Engineer: The target is the cell division ATP-binding protein FtsE: MKIIEFNGVDHVFPDGTKPLQNISLSIEEGTLHFIVGPSGSGKTTLLNLLLGLYQPAVGEIWVNKCNICVLSERQLTLYRQHLGAIFQQNNLIPHRTVFENVAMPLWLRGTERKEVHQSVVSVLSEVGLRGFEDVLPLHLSSGDQQRVAIARALITRPRIIVADEPTGNLDRQLAGSVTEILKLQTTLRVTVIMVSHDEELTRYADTTSRLAPAPNALGTSTLT

The starting binder is: MEEIKERMQEIYNIFMDFLFDLFKETGDEKVYMILQKMYFAGNMEASSVAELMKKALKFSDDPEELKELFEEYKELAEELNQ

Predicted starting complex, target first:
Amino acid sequence: MKIIEFNGVDHVFPDGTKPLQNISLSIEEGTLHFIVGPSGSGKTTLLNLLLGLYQPAVGEIWVNKCNICVLSERQLTLYRQHLGAIFQQNNLIPHRTVFENVAMPLWLRGTERKEVHQSVVSVLSEVGLRGFEDVLPLHLSSGDQQRVAIARALITRPRIIVADEPTGNLDRQLAGSVTEILKLQTTLRVTVIMVSHDEELTRYADTTSRLAPAPNALGTSTLT
Amino acid sequence: MEEIKERMQEIYNIFMDFLFDLFKETGDEKVYMILQKMYFAGNMEASSVAELMKKALKFSDDPEELKELFEEYKELAEELNQ
């Protein structure tokens, strides 16, 4: 089943530049899909469109048979509850413990305290951080901080994970291990879209799309 | 430039803390909508993040400190684009 479809999508920034032009792609449910390309090729813009943070100038985006381009802001808020998001900058709150950072999405839903605790322990174990609940992020390596951000994205058990350069600040060995955690989610029928400039990591992908800078050097990109 | 990005990150986290605590206290759906959107805005351009911060200010009973941080965020974003 194609769970994600971009149909002839253009996006235009307020300054008139077009980071994306005529983008069409589809992603199968339960797969790890890589979007690769150099910095400035529109990879982040494509993910922000999928997150419903932008509205495309042209075309449609369909997720799980729903056209997200016609949703209201309230409906987009409900839509995003089905998504997990992981970014290169992990955006962990430094004055909150690992537990508090990871629990935040469940606290926002009003999840009962005992269930929150059990869920945090479970996802931390999945990312190899069992027992780190009371540690502050500043006491963790950059790789372990990223594992905390992954746990935070996983704790709601999303159907779709969006990862924007989740390994961009990590060495090669650690980047491989983080990518493997994301790949394992597909065995649970979770769909993962990972944006990366690192071609070696595509060995983990089920499918790959490549963005290339447009020849005009204005930051316009198309899929090849 | 790392110093600018680090300060912008710090301000973002202060706003996330504010919104999170406010939602836990009030359960306000509009606060939740802004908080969620900021959470997913990890790689949005700074001007879009600043617009979310501006909306968040409207929910503070004593917004002066947050308003100063908001203005600082905008200034830092402009410096980053030079």

Analyst: All structures and outcomes here are computed predictions, with no experimental measurement behind them.

Engineer: The starting binder is our first template. What happens with glutamate in place of its Lys37 and lysine in place of Ala41?

Analyst: The modelled interface deteriorates. Position 37 trades a salt bridge with target Glu73 for one with Arg80, while the binder's new Lys41 brings a positive charge near that same arginine. Repulsion may offset the new pairing.

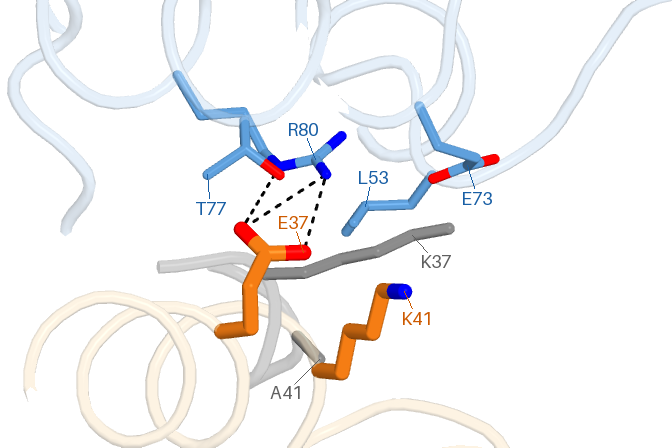
Glutamate in place of Lys37 and lysine in place of Ala41 near target Glu73 and Arg80, with old side chains gray, new ones orange and target residues blue. Dashes in these pictures mark polar contacts in a single prediction; some don't hold up in repeat predictions, and the text doesn't count them.

Engineer: What about lysine in place of Leu35 and leucine in place of Phe40?

Analyst: The modelled interface deteriorates sharply, and no reliable binding arrangement emerges. In the template, Leu35 touches target Leu108, and Phe40 nestles among target Leu51, Leu53, Arg80, Leu83 and Ala85. Charging one hydrophobic contact while shrinking the other probably undermines the second helix's hold.

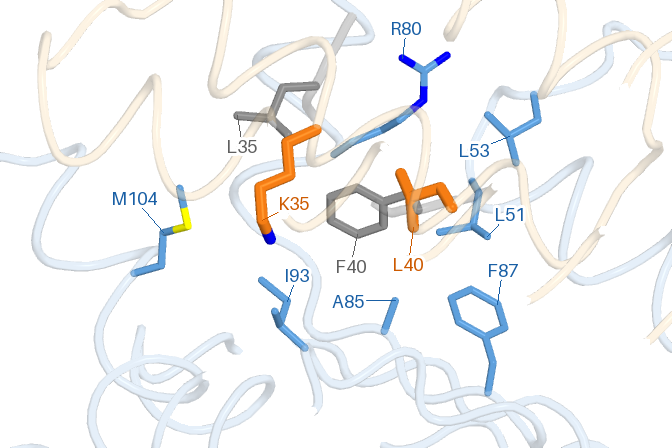
Leucine in place of Phe40 and lysine in place of Leu35, with target Leu51, Arg80 and Met104.

Engineer: And arginine in place of Lys37, with glutamate in place of Asn43?

Analyst: This pair makes the modelled interface deteriorate. Arg37 keeps the bridge to target Glu73 but loses contact with Leu53. In the binder's loop, Glu43 gives up packing against target Phe87 and a hydrogen bond to Asp164, possibly because the two acids repel.

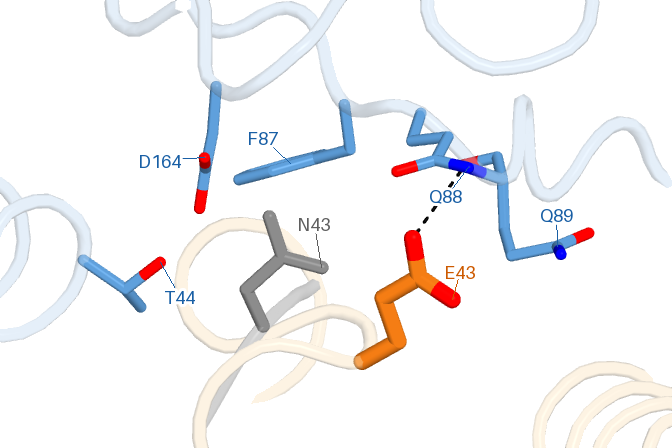
Glutamate in place of Asn43, with target Phe87, Gln89 and Asp164.

Engineer: How do serine in place of Glu29 and leucine in place of Lys37 fare?

Analyst: The modelled interface deteriorates. Position 29 loses its salt bridge to target Arg74, and position 37 its bridge to target Glu73. Neutral side chains seem a poorer match for this charged patch, though the trial cannot apportion the loss.

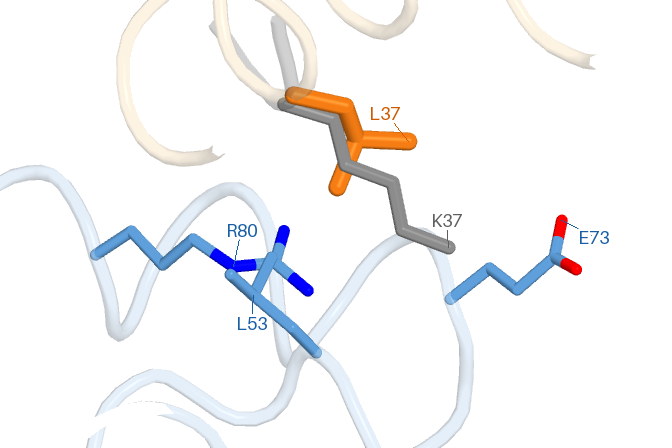
Leucine in place of Lys37, with target Leu53, Glu73 and Arg80.

Engineer: Next is leucine in place of both Phe40 and Glu45.

Analyst: Here too the modelled interface deteriorates. Of the target residues around the old ring, Leu40 retains only Arg80. Leu45 touches target Phe13 and hydrogen-bonds to Tyr54 through its own backbone, which apparently cannot compensate for an underfilled pocket.

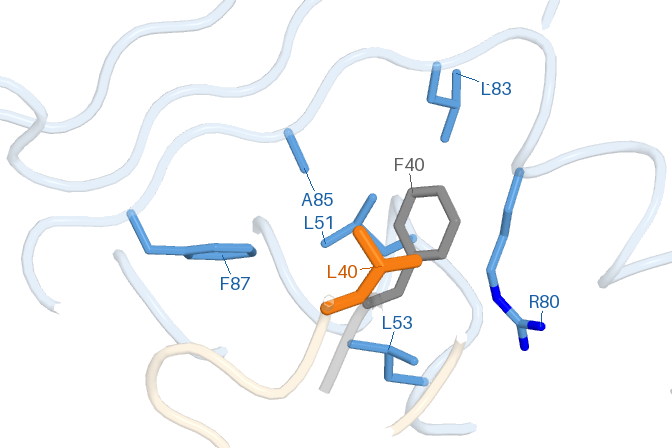
Leucine in place of Phe40, with target Leu51, Leu53, Arg80, Leu83 and Ala85.

Engineer: What comes of phenylalanine in place of Tyr12 and tyrosine in place of Phe23?

Analyst: The modelled interface holds roughly steady, so the template stays. Tyr23 adds a hydrogen bond to the backbone of target Leu108, while Phe12 only grazes target Asn91, where the tyrosine rested. Gains and losses may cancel.

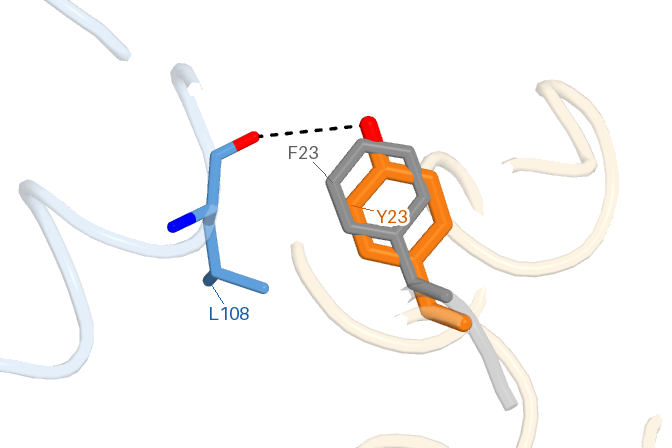
Tyrosine in place of Phe23, beside target Leu108.

Engineer: And glutamate in place of Gln36, with arginine in place of Lys37?

Analyst: The modelled interface deteriorates. Glu36 forms a salt bridge with target Arg80 but, lacking an amide donor, loses the hydrogen bond to the backbone of Thr77. The binder's Arg37 again lets go of target Leu53. An extra charge pair need not bring a net gain.

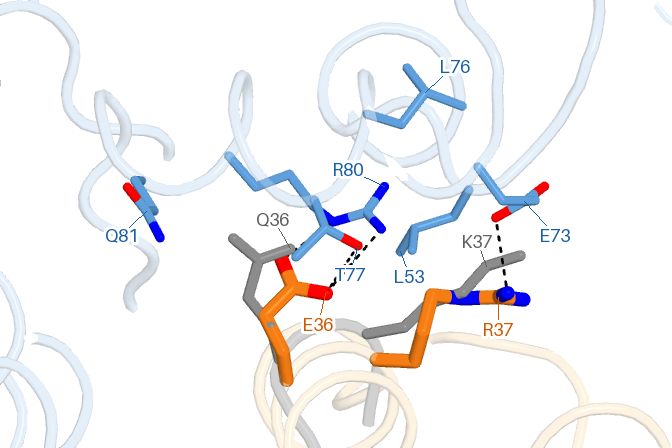
Glutamate in place of Gln36 and arginine in place of Lys37, with target Glu73, Thr77 and Arg80.

Engineer: What about serine in place of Gln9 and glycine in place of Asn43?

Analyst: The modelled interface fares about the same, and neither replacement is kept. Ser9 loses a hydrogen bond to target Asn91. Gly43 drops the contacts with target Phe87 and Asp164, but its backbone bonds to target Asn48, which may compensate.

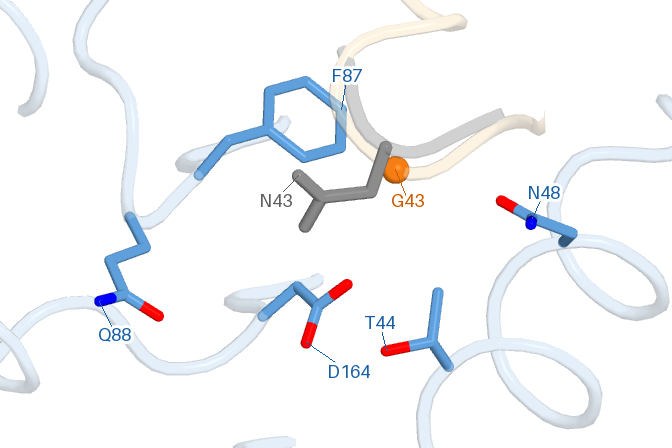
Glycine in place of Asn43, with target Asn48, Phe87 and Asp164.

Engineer: How about phenylalanine in place of Asp17 and glutamine in place of Tyr39?

Analyst: Together they make the modelled interface deteriorate. Phe17 lies against target His95 but cannot reproduce the aspartate's salt bridge to Arg96. Position 39 shifts from target Arg152 to Met104. The missing charge or the missing tyrosine ring could be responsible.

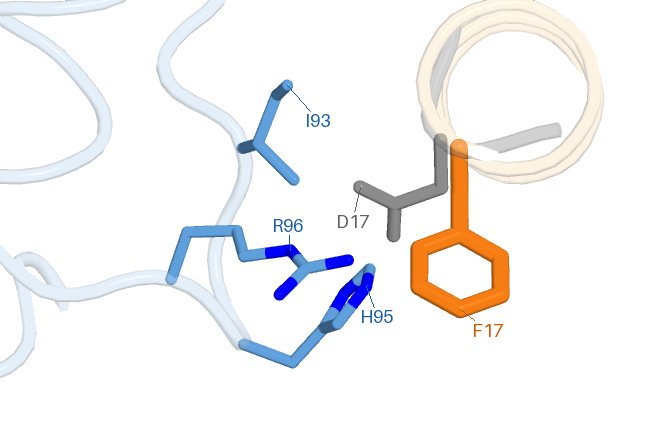
Phenylalanine in place of Asp17, with target Ile93, His95 and Arg96.

Engineer: What follows from histidine in place of Tyr12 and glutamine in place of Glu29?

Analyst: There is little net change in the modelled interface, and the template stands. His12 leaves target Asn91, and Gln29 loses the bridge to target Arg74. Both contacts look dispensable, which suggests that losing binder Lys37 mattered more in the earlier trial with Ser29.

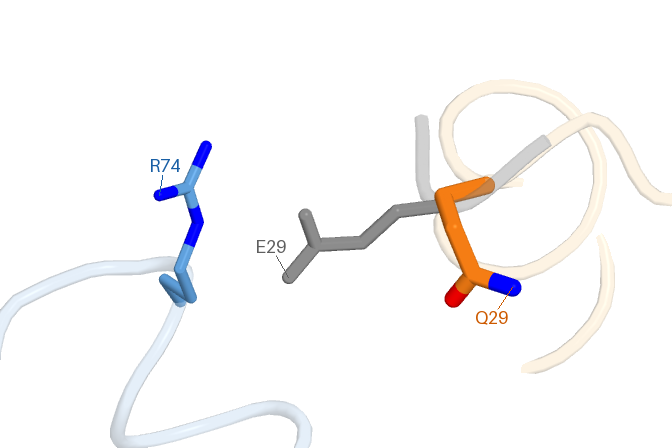
Glutamine in place of Glu29, with target Arg74.

Engineer: And serine in place of Asp17, with histidine in place of Gln36?

Analyst: The modelled interface deteriorates. Ser17 forfeits the bridge to target Arg96, and His36 keeps the hydrogen bond to target Thr77 but loses the one to Arg80. Both replacements of binder Asp17 accompany a decline, suggesting its charge matters, though neither is isolated.

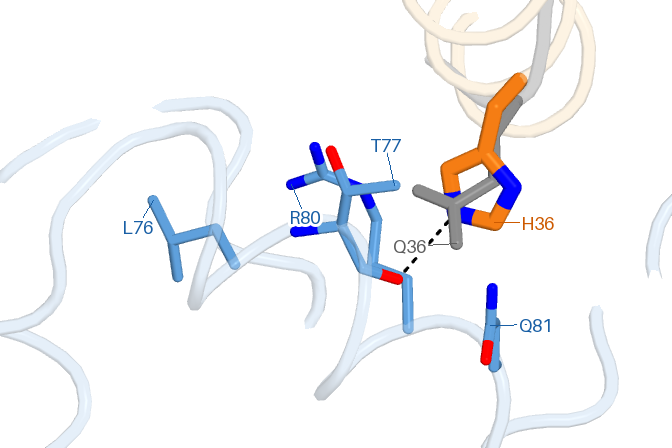
Histidine in place of Gln36, with target Thr77, Arg80 and Gln81.

Engineer: What happens with tryptophan in place of Met16 and aspartate in place of Phe40?

Analyst: The modelled interface deteriorates severely, leaving the binder without a dependable placement. Aspartate would put a charge into the target's largely hydrophobic pocket, a likely cause. Met16 only brushes target Ile93, but a bulky tryptophan there could also interfere.

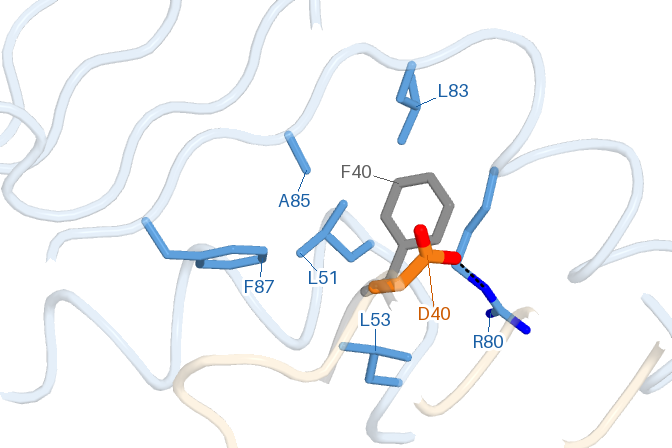
Aspartate in place of Phe40, with target Leu51, Leu53, Leu83 and Ala85.

Engineer: Next are histidine in place of Asn43 and alanine in place of Glu45.

Analyst: With these, the modelled interface deteriorates. His43 leaves target Phe87 and Asp164, and Ala45 loses the hydrogen bond to target Tyr54. The binder's loop seems to shed its polar anchors without finding substitutes.

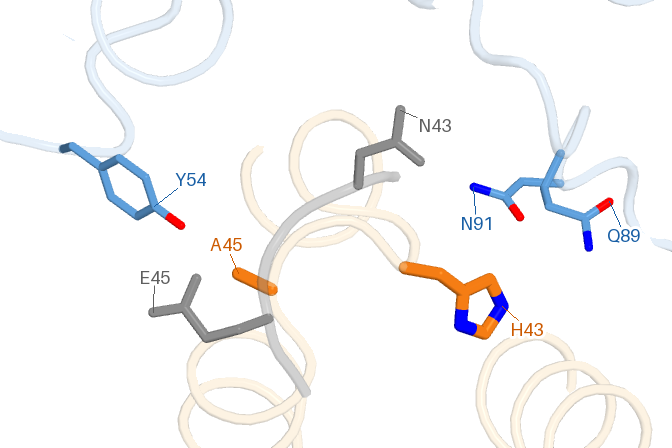
Histidine in place of Asn43 and alanine in place of Glu45, with the old binder overlaid on the new pose near target Tyr54, Gln89 and Asn91.

Engineer: How do asparagine in place of Gln36 and tyrosine in place of Ser47 fare?

Analyst: The modelled interface improves, and both enter the template. The shorter Asn36 still rests against target Thr77 and hydrogen-bonds to Arg80, while the binder's loop gains backbone hydrogen bonds to target Asn48 and Tyr54. Position 47 has no consistent target contact before or after. The contacts do not reveal which replacement helps.

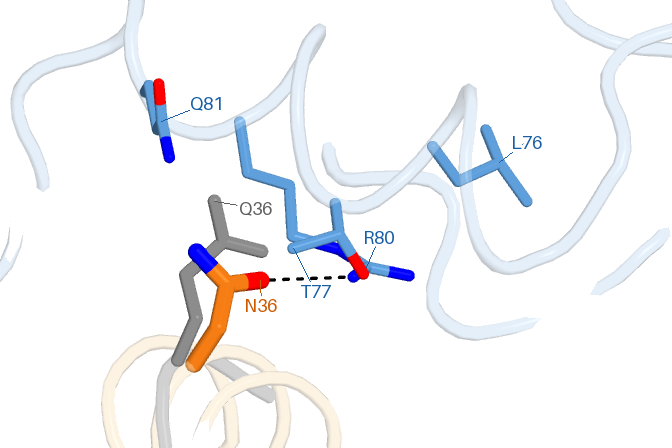
Asparagine in place of Gln36, with target Thr77, Arg80 and Gln81.

Engineer: What about methionine in place of Lys24 and alanine in place of Gly42?

Analyst: The modelled interface improves over the new template, so these are carried forward too. Lys24 had no stable partner, whereas Met24 lies against target Trp107 and Leu108. Ala42 sets a methyl group against target Phe87, which glycine scarcely reached. Added hydrophobic packing at either site or both plausibly explains the gain.

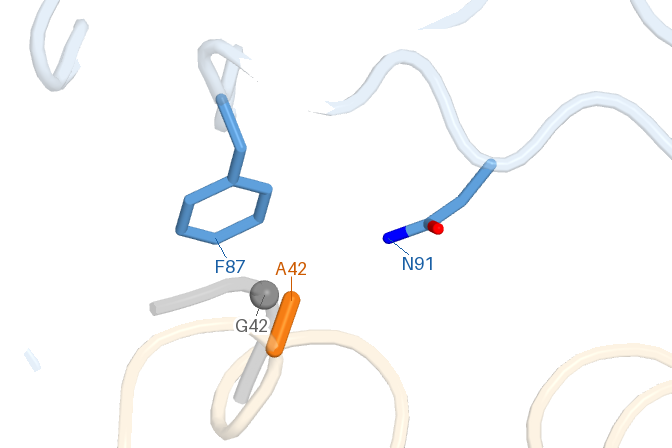
Alanine in place of Gly42, with target Phe87 and Asn91.

Engineer: And histidine in place of Leu35, with leucine in place of Met44?

Analyst: The modelled interface stays about level, and neither is kept. His35 largely withdraws from target Leu108, while Leu44 keeps target Leu53 and Tyr54 and adds Asn48, perhaps balancing the loss.

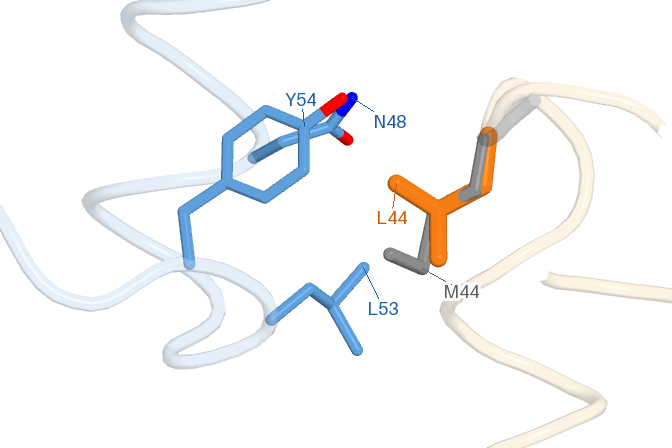
Leucine in place of Met44, with target Asn48, Leu53 and Tyr54.

Engineer: Which design is best overall?

Analyst: The template carrying Met24, Asn36, Ala42 and Tyr47, whose confidently predicted interface improves on the start: MEEIKERMQEIYNIFMDFLFDLFMETGDEKVYMILNKMYFAANMEAYSVAELMKKALKFSDDPEELKELFEEYKELAEELNQ

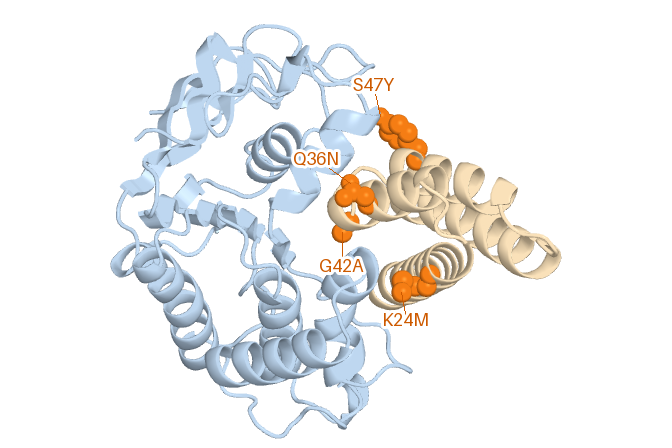
The whole final complex, with the target pale blue, the binder pale orange and side chains that differ from the start as orange spheres.

Engineer: What does this target want from a binder?

Analyst: Replacements come in pairs, so individual preferences are inferred. The predictions favor a large hydrophobic ring at binder position 40, facing target Leu51, Leu83 and Ala85. They favor nonpolar side chains at positions 20, 23 and 24 over the target's Trp107 and Leu108 patch, and alanine at 42 against target Phe87.

Around that core, they favor an acid at 17 for target Arg96, a short amide at 36 for target Arg80, lysine at 37 for target Glu73 and Leu53, and a loop that keeps hydrogen bonds at 43 and 45. Binder positions 9, 12 and 29 appear more forgiving. The predictions argue against shrinking or charging position 40, enlarging 43 to glutamate or histidine, and adding positive charge beside target Arg80.